# Side-chain edits in a minibinder against an HTH merR-type domain-containing protein

The target was the HTH merR-type domain-containing protein from Erysipelotrichaceae bacterium.

Target sequence: MTEEQTYRSLRDKSIHLYSVSEICALTGVTRKTLFYYDRTGLLKPVCRTGSQNFKQYDAKTLMRLRMILRYREAGLHLSEIAALLDDPDCDRVSVLNQAMERMRQECDKTNDQISRLQAMIGRIQGGQ

Starting minibinder sequence: PPSKDDKKLLFLGNFLLDQPFGVMSEEEEEKARKELAEKIRKFLEEENISVEEFKKDLKEGELRKLVKQFGEPLESIAFSAIEEVQ

This is the structural model for those sequences.
């Protein structure tokens, strides 16, 4: 089905469509981020319309974007998010455990950096 | 402007997205259920949607698909809340 046929079908069903600008205004996401999600397949527009191929999104796609952003806020990487949203055979507990372990390792690194700074402060204060 | 079907999807999805990740205590689940039931009543009145229409969509329509994406405990909260609305 062509993009024009898809657009006409959606209009015939009275489905409301959002532009890129509307999606960005509603979610706070940047145009660059939407372009990246389209290119990687994480979030595809439902069609394109007009001579300039303006991307169009529907309510279901908007909701998927909001789910993606929620998972990103939790610290998940895009590959993990895609697995959770699209793979029915995904071992969801395993994906989340791997993400947690990655974050624990990052936390340990940060704690080590804090400990080094605490030692530096102690030397300054103790070396009067 | 969004259609009636789109408004239902956005309404329920936004509520579920505002809930915390992970385990909810019984008190948190009850609070969320009561809050959702009240919000459903207000939404249905404002949008002139029958309880029957919303309940049907939740049980077998696009709202069902949305709720399933979230899973437990939010799935049970949504199904229980609509029963409190009537």
């Amino acid at each position: 089905m062509t993009e024009e046929q898809t657009y006409r079908s959606l209009r015939d069903k009275s489905i409301h469509l959002y532009s890129v600008s509307e999606i960005c205004a509603l979610t706070g996401v940047t145009r660059k981020t939407l372009f990246y999600y389209d290119r990687t397949g994480l979030l595809k527009p439902v069609c394109r319309t007009g001579s300039q191929n303006f991307k169009q999104y529907d309510a279901k796609t908007l909701m998927r974007l909001r789910m993606i952003l929620r998972y990103r806020e939790a610290g998940l990487h895009l590959s993990e998010i895609a697995a959770l949203l699209d793979d029915p055979d995904c071992d969801r507990v395993s994906v989340l455990n791997q993400a947690m372990e990655r974050m624990r390792q990052e936390c340990d690194k940060t704690n080590d950096q804090i400990s080094r700074l605490q030692a530096m402060i102690g030397r300054i204060q103790g070396g009067q | 402007p969004p259609s009636k079907d789109d408004k239902k999807l956005l309404f329920l999805g936004n509520f579920l997205l505002d809930q915390p990740f992970g385990v909810m205590s019984e008190e948190e689940e009850e609070k969320a259920r009561k809050e959702l039931a009240e919000k459903i009543r207000k939404f249905l009145e404002e949008e002139n949607i029958s309880v029957e229409e919303f309940k049907k969509d939740l049980k077998e329509g696009e709202l069902r698909k949305l709720v399933k994406q979230f899973g437990e405990p939010l799935e049970s909260i949504a199904f229980s809340a609509i029963e409190e609305v009537q």

All structures and binding effects described here were computed, and would need to be confirmed by experiment.

## Binder helix 1 and its flanking loops

The first variant, Pro2→Asp + Asp18→Phe + Gln19→Ala, reduced predicted binding relative to the starting design, which served as the initial template. Binder Pro2 had grazed target His16 and Tyr18, while Asp18 lay just within reach of target Arg70 and Gln19 shared a backbone hydrogen bond with that arginine. The variant could not be placed reliably on the target, and the loss could not be assigned to any one edit.

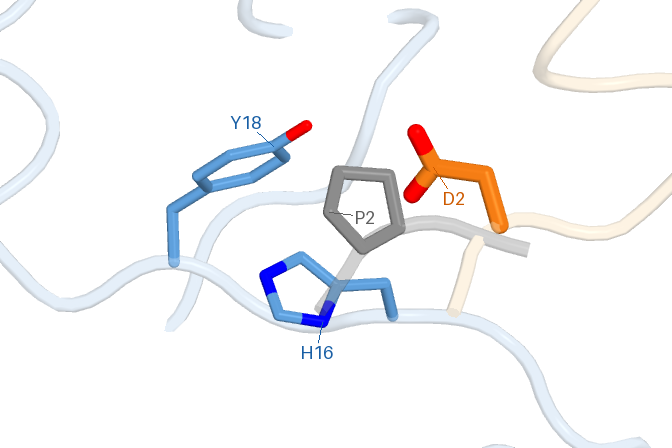
Pro2→Asp is shown near target His16 and Tyr18, with the old side chain in gray, the new one in orange and target residues in blue. The close-ups each come from a single predicted structure, whose polar contacts are dashed; the discussion ignores those that don't recur across predictions.

Leu10→Tyr also reduced predicted binding. In helix 1 of the template, Leu10 rested against target Leu62, a simple pairing of aliphatic side chains. With tyrosine, no dependable arrangement of the complex emerged. Its larger, rigid ring and polar hydroxyl may have been hard to accommodate on this nonpolar patch.

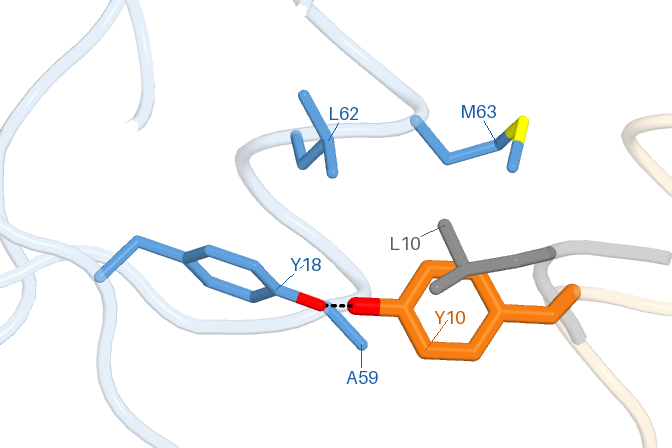
Leu10→Tyr is shown with target Tyr18, Ala59, Leu62 and Met63.

With Leu16→Lys, predicted binding was greatly reduced. Binder Leu16, late in helix 1, had engaged target Arg70 through a backbone hydrogen bond, whereas the variant had no well-defined binding mode. Lysine has the same backbone groups, so that bond alone did not explain the result. Replacing a hydrophobic side chain with a positive one near an arginine may have disturbed local packing or introduced repulsion.

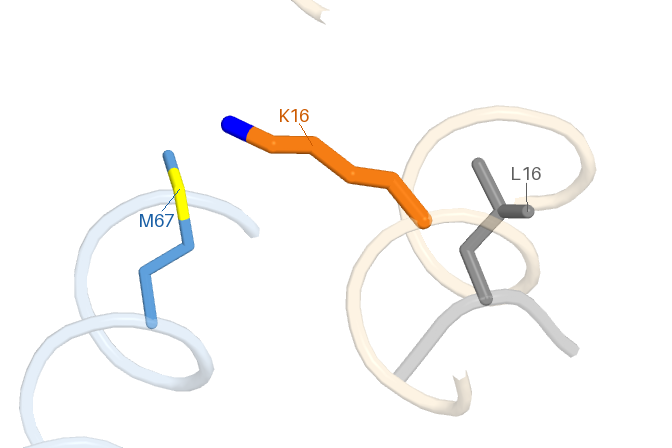
Leu16→Lys is shown beside target Met67.

Leu17→Ile improved predicted binding, and this variant became the template. The leucine in helix 1 had lain against target Arg66, Met67 and Arg70. Isoleucine instead met target Met63 and Arg66, while keeping the backbone hydrogen bond to Arg70. The two side chains are equal in size but branch at different carbons, so the gain probably reflected a better fit of shape to the target helix.

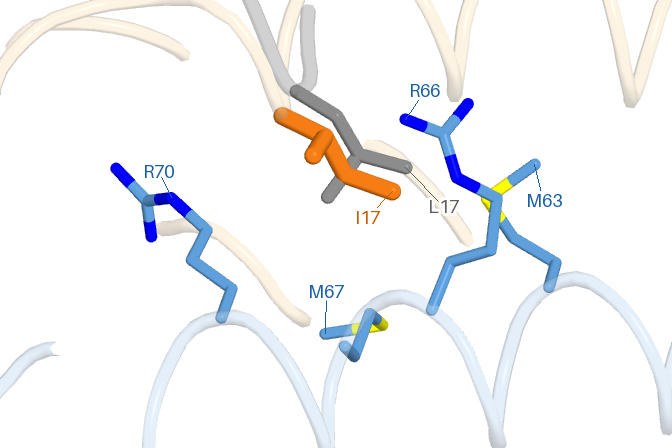
Leu17→Ile is shown among target Met63, Arg66, Met67 and Arg70.

## Binder helices 1 and 4 and the Phe21 loop

Predicted binding was reduced by Asp18→Ser + Gln19→Glu + Glu62→Gln. Binder position 18 gave up a marginal contact with target Arg66, and position 19 retained its backbone hydrogen bond to target Arg70. In helix 4, Glu62 had formed a salt bridge with target Lys60, which the neutral glutamine only brushed. Loss of that charge pair was a plausible cause, although the edit was not tested alone.

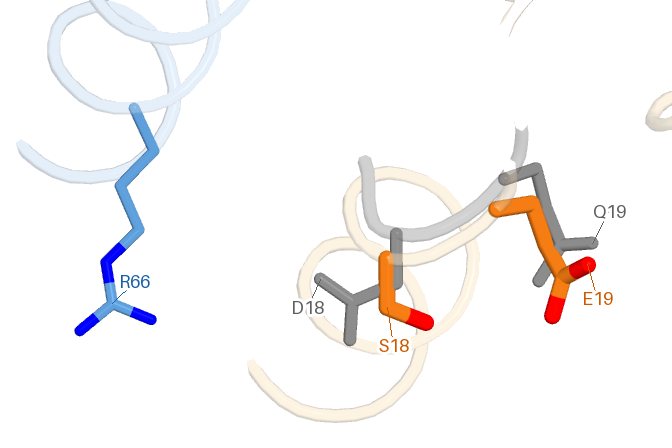
Gln19→Glu and Asp18→Ser are shown with target Arg66.

Lys68→Tyr left predicted binding essentially unchanged and was not adopted. The lysine in helix 4 had no persistent partner on the target, and the tyrosine reached only the edge of target Arg92. Binder Ile17 also picked up a contact with target Met67, but these additions brought no evident benefit.

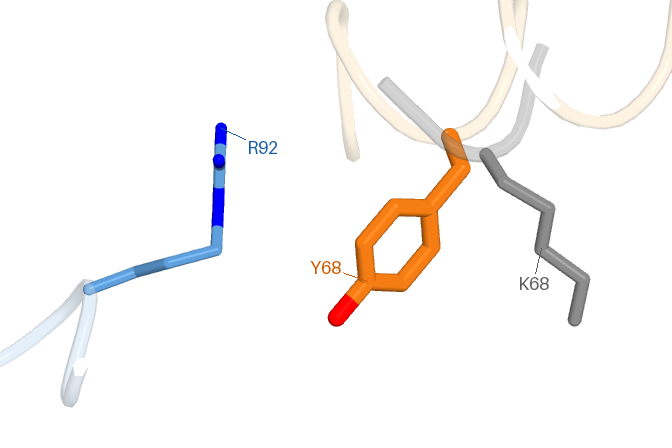
Lys68→Tyr is shown next to target Arg92.

The Leu10→Met variant had reduced predicted binding. Leucine in this template contacted target Ala59 and Leu62; methionine kept Leu62 but exchanged Ala59 for Met63. Both residues are hydrophobic, so the longer, more flexible chain may simply have fitted less snugly in this setting.

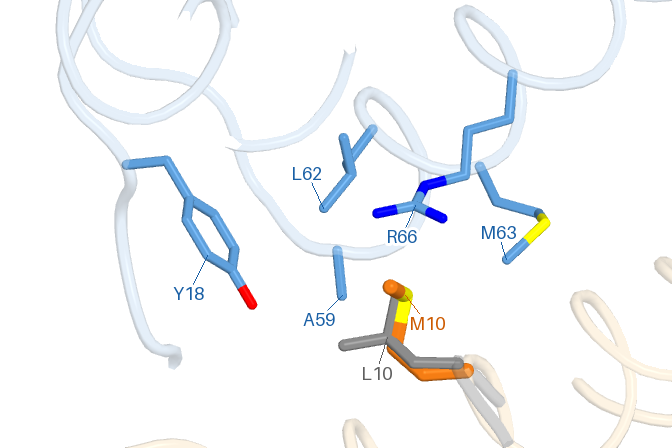
Leu10→Met is shown with target Tyr18, Ala59, Leu62, Met63 and Arg66.

Phe21→Thr, in the loop after helix 1, reduced predicted binding. The phenyl ring had spanned target Arg70 and Ala74, whereas threonine reached only Arg70. A small, partly polar side chain probably covered too little of the surface formed by the arginine's aliphatic stem and the alanine's methyl group.

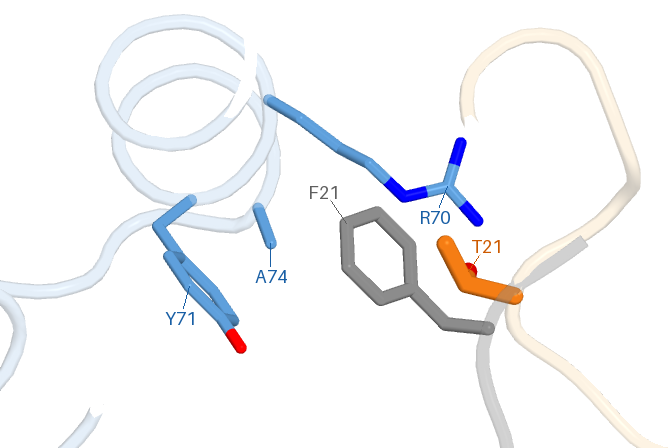
Phe21→Thr is shown against target Arg70, Tyr71 and Ala74.

Ile17→Phe + Lys68→Tyr + Phe79→Lys greatly improved predicted binding, and all three edits passed into the new template. Where Ile17 had packed with target Met63 and Arg66, Phe17 extended across Met67 and Arg70 as well, though without the backbone hydrogen bond to Arg70. An aromatic ring is well suited to such a surface of pliable methionines and long arginine side chains. Binder Tyr68 now settled against target Arg92, while position 79, in helix 5, had no lasting target contact before or after.

Elsewhere, binder Phe21 gained a contact with target Glu73, and binder Gln69 gained hydrogen bonding to target Tyr71. Binder Leu9 lost touch with target Ala59, and Gln19 lost its backbone bond to target Arg70. Because Lys68→Tyr alone had been neutral, the gain appeared to require at least one of the other edits, but their shares could not be separated.

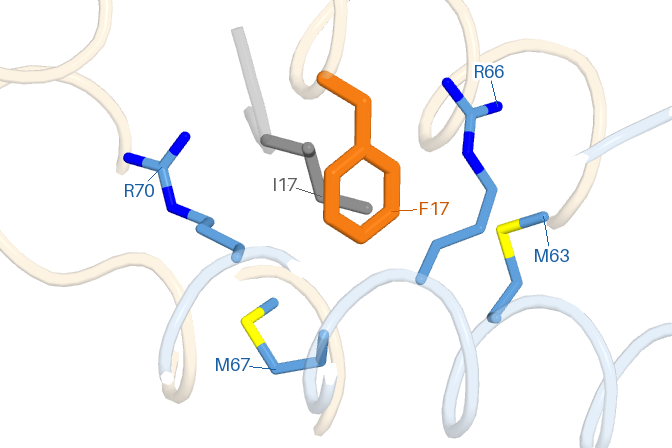
Ile17→Phe is shown among target Met63, Arg66, Met67 and Arg70.

## The target surface around Met67 and Arg70

Phe17→Glu sharply reduced predicted binding. The ring had covered target Met63, Arg66, Met67 and Arg70, and with glutamate the binder's placement became uncertain. A carboxylate might seem a natural partner for the arginines, but the result suggested that this site depended on nonpolar packing, with a charge poorly tolerated beside the methionines.

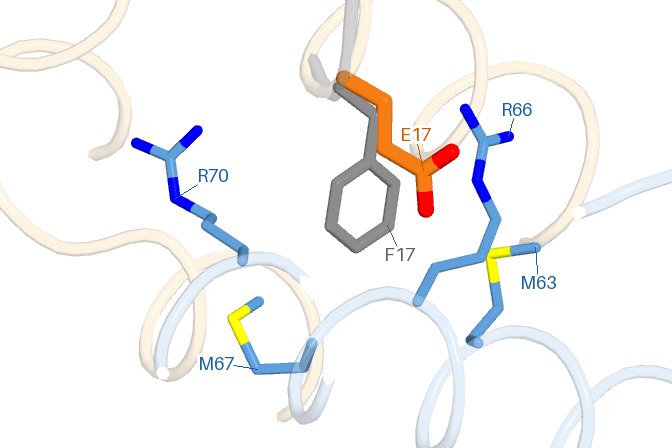
Phe17→Glu is shown with target Met63, Arg66, Met67 and Arg70, with the variant overlaid on the earlier design's pose.

For Phe21→His + Glu62→Thr + Gln69→Glu, predicted binding was greatly reduced. In the template, Phe21 lay over target Arg70, Glu73 and Ala74, and Glu62 lay against target Lys60. Binder Gln69, in helix 4, contacted target Met67 and Leu85 and formed hydrogen bonds with target Tyr71 and the backbone of Leu84. The variant yielded no trustworthy complex. Glutamate lacks the amide donor of glutamine and may have broken that network, although the other edits could equally have contributed.

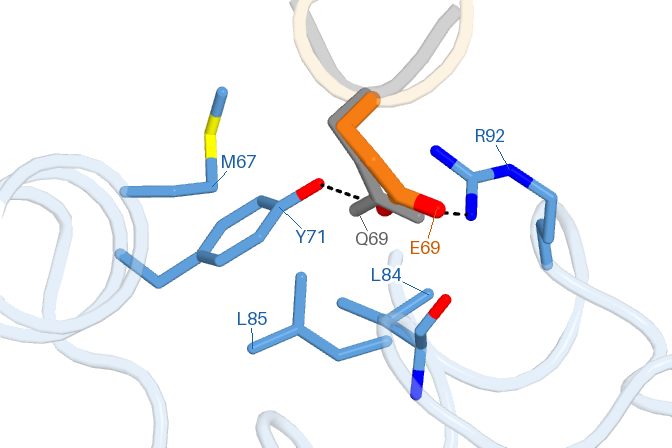
Gln69→Glu is shown with target Met67, Tyr71, Leu84, Leu85 and Arg92.

Asn14→Arg + Glu62→His + Gln69→Phe likewise reduced predicted binding by a wide margin. Binder Asn14, in helix 1, had been hydrogen-bonded to target Arg66, and arginine would bring a like charge to that spot. Histidine removed the negative charge beside target Lys60, and phenylalanine could not reproduce the side-chain hydrogen bonding of binder Gln69. With the variant's binding geometry unresolved, each remained only a possible cause.

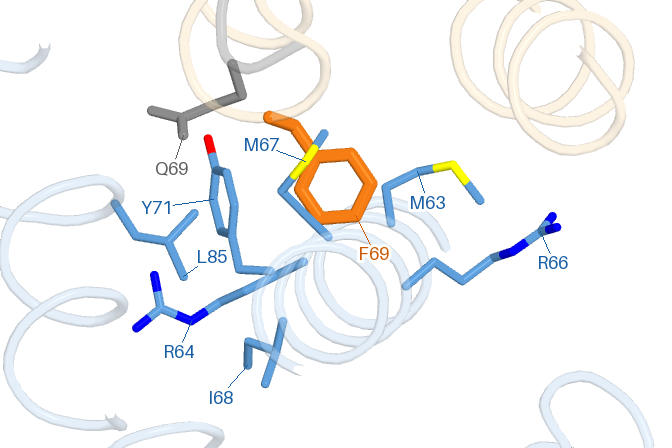
Gln69→Phe is shown superimposed on the earlier design's pose, amid target residues including Met67, Tyr71 and Leu85.

## The binder's N-terminal region and aromatic contacts

Predicted binding was about the same with Pro2→Ala + Leu10→Met + Glu26→Lys, so the template was retained. Binder Pro2 had rested on target His16, whereas alanine only skimmed Ser14 and His16. Met10 kept the leucine's contact with target Ala59 and added Leu62 and Met63. Position 26, in helix 2, made no stable target contact with either residue.

Binder Asp6 also gained a hydrogen bond to the target His16 backbone, Leu9 gained contacts with target Ala59 and Met63, and binder Leu66 lost its contact with Met63. Leu10→Met had been unfavorable alone, so either the newer template or the accompanying edits may have offset its cost.

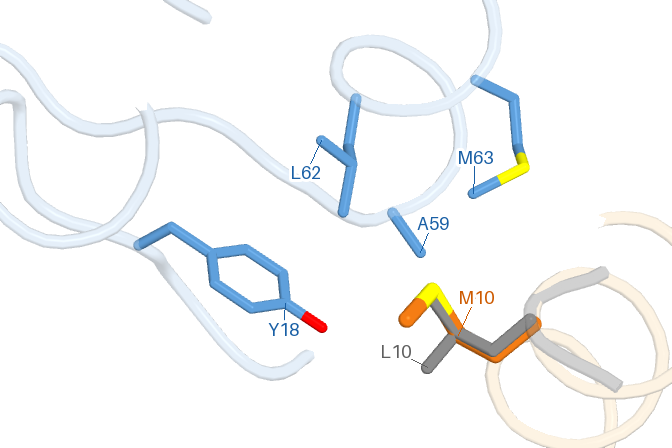
Leu10→Met is shown beside target Tyr18, Ala59, Leu62 and Met63.

Phe21→Ser + Glu62→Asp + Phe70→Tyr strongly reduced predicted binding. Binder Phe70, in helix 4, had sat against target Met67 and Arg70, where tyrosine would add a hydroxyl that might be costly to bury. Serine removed the loop's aromatic ring, and aspartate shortened the acidic side chain facing target Lys60. No reliable model of the complex was obtained, leaving these effects unseparated.

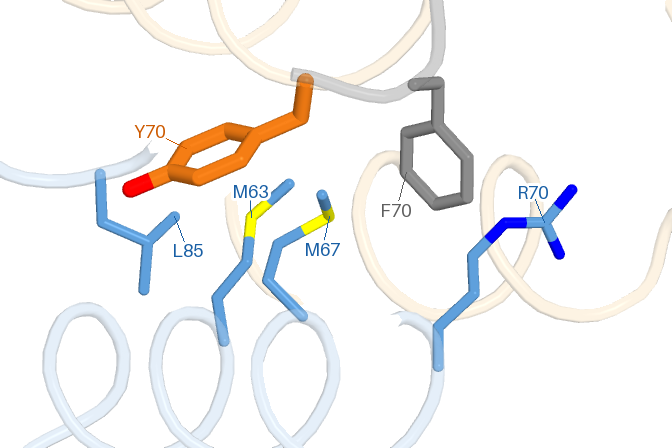
Phe70→Tyr is shown with target Met63, Met67, Arg70 and Leu85.

With Tyr68→Ser, predicted binding was reduced. Tyrosine had leaned against target Arg92, while serine found no consistent partner. Binder Gln69 also lost its hydrogen bond to the target Leu84 backbone, although Asp6 gained one to the target His16 backbone. The ring thus appeared useful in this template, where it packed with the arginine, even though its earlier glancing contact had offered no advantage over lysine.

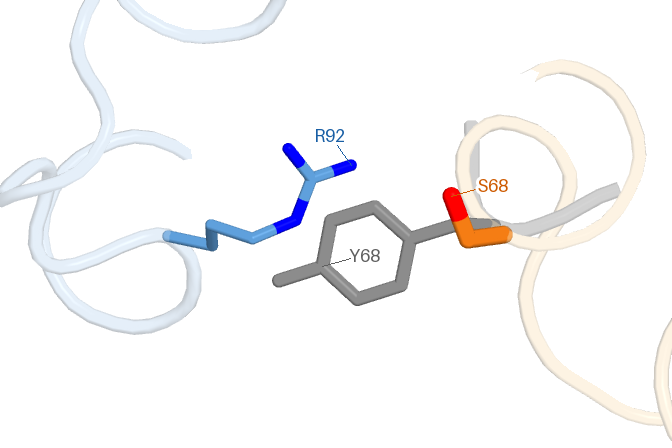
Tyr68→Ser is shown next to target Arg92.

Phe70→Val reduced predicted binding as well. Valine preserved the contact with target Met67 but no longer reached Arg70. Binder Phe21 and Leu66 parted from target Glu73 and Met63, respectively, and Gln69 lost a hydrogen bond to target Tyr71. New contacts from binder Leu9 to target Ala59 and Met63, and a restored backbone bond from Gln19 to target Arg70, did not compensate. The bulk of the ring may have helped to hold the surrounding interface in position.

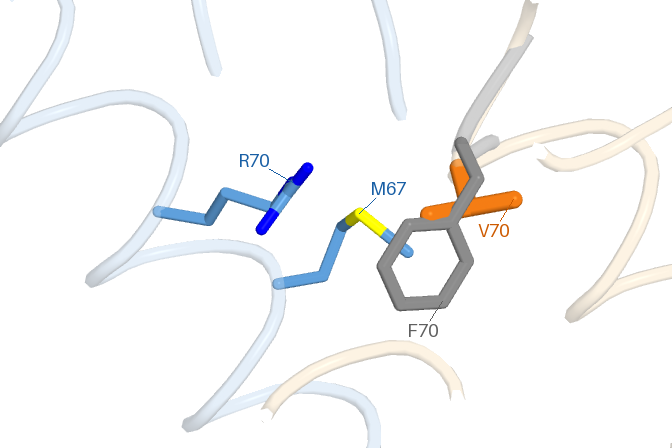
Phe70→Val is shown against target Met67 and Arg70.

Asp6→Glu, early in helix 1, led to reduced predicted binding. Aspartate had contacted target Ala59; the longer glutamate also reached Ile15 and His16 and hydrogen-bonded to the His16 backbone. Binder Phe17, Gln19 and Pro20 gained backbone bonds to target Arg70. However, Phe17 lost target Met67, Phe21 lost target Glu73, and Gln69 lost a hydrogen bond to target Tyr71. Engaging the target loop may have drawn the binder away from more valuable contacts.

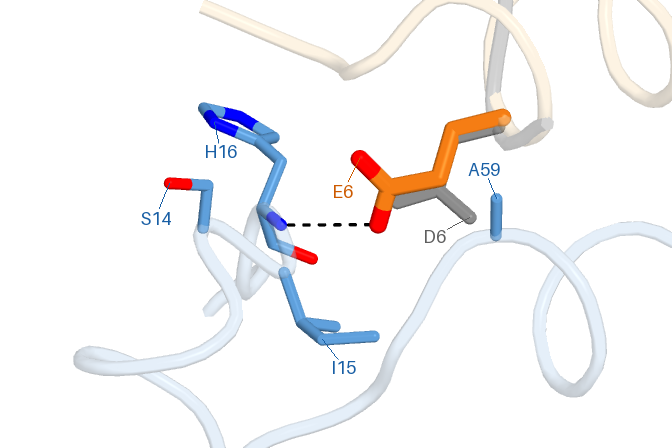
Asp6→Glu is shown with target Ser14, Ile15, His16 and Ala59.

Predicted binding was greatly reduced by Asp6→Leu + Phe21→Met + Glu62→Asp. These edits removed an acidic group near target Ala59, replaced the ring over target Arg70, Glu73 and Ala74 with a flexible chain, and shortened the partner of target Lys60. The variant could not be positioned with any certainty. The outcome was consistent with a preference for binder Phe21 and Glu62, but isolated neither.

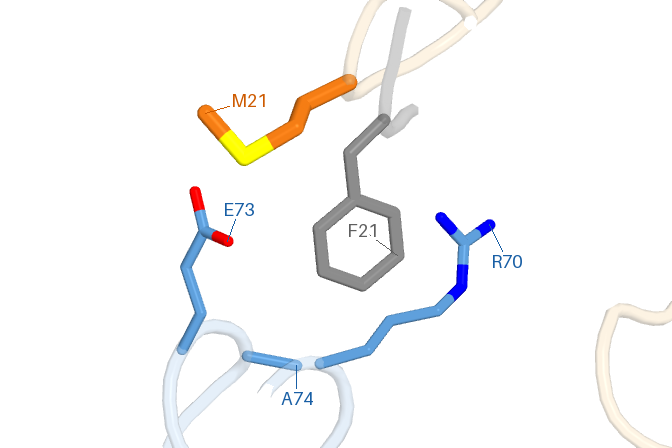
Phe21→Met is shown with target Arg70, Glu73 and Ala74, with the variant overlaid on the earlier design's pose.

## The interface as a whole

The best design overall came from Ile17→Phe + Lys68→Tyr + Phe79→Lys, and differed from the start by Leu17→Phe + Lys68→Tyr + Phe79→Lys. Its predicted binding was greatly improved over the starting design, and its interface was modelled with confidence.

Final sequence: PPSKDDKKLLFLGNFLFDQPFGVMSEEEEEKARKELAEKIRKFLEEENISVEEFKKDLKEGELRKLVYQFGEPLESIAKSAIEEVQ

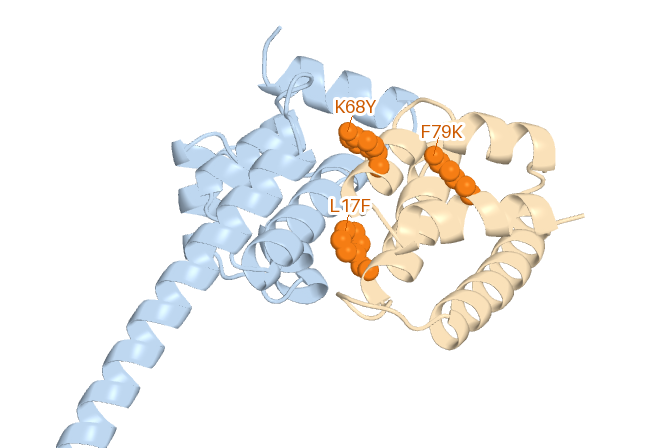
The whole final complex is shown with the target in pale blue, the binder in pale orange and side chains that differ from the start as orange spheres.

The predictions favored aromatic coverage of the target helix from Met63 to Ala74. Binder Phe17 lay across target Met63, Arg66, Met67 and Arg70, Phe70 against Met67 and Arg70, and Phe21 over Arg70, Glu73 and Ala74. Alongside these rings, tyrosine was preferred to serine at binder position 68, facing target Arg92. Binder Leu9, Leu10 and Leu66 supplied aliphatic contacts with target Lys60, Ala59 and Met63, respectively.

The favored design also kept polar binder residues: Asp6 by target Ala59, Asn14 bonded to target Arg66, Glu62 beside target Lys60, and Gln69 linking target Tyr71 and the Leu84 backbone. Support for the amides at positions 14 and 69 and the acid at 62 was less direct, since they were edited only in combination.

The predictions argued against lysine at binder position 16, glutamate at 17, small side chains at 21, 68 and 70, tyrosine at 10 and a longer acid at 6. Methionine at 10 offered no gain. Extra contacts at the margins were not favored when they came at the expense of the aromatic packing and the Gln69 hydrogen bonds.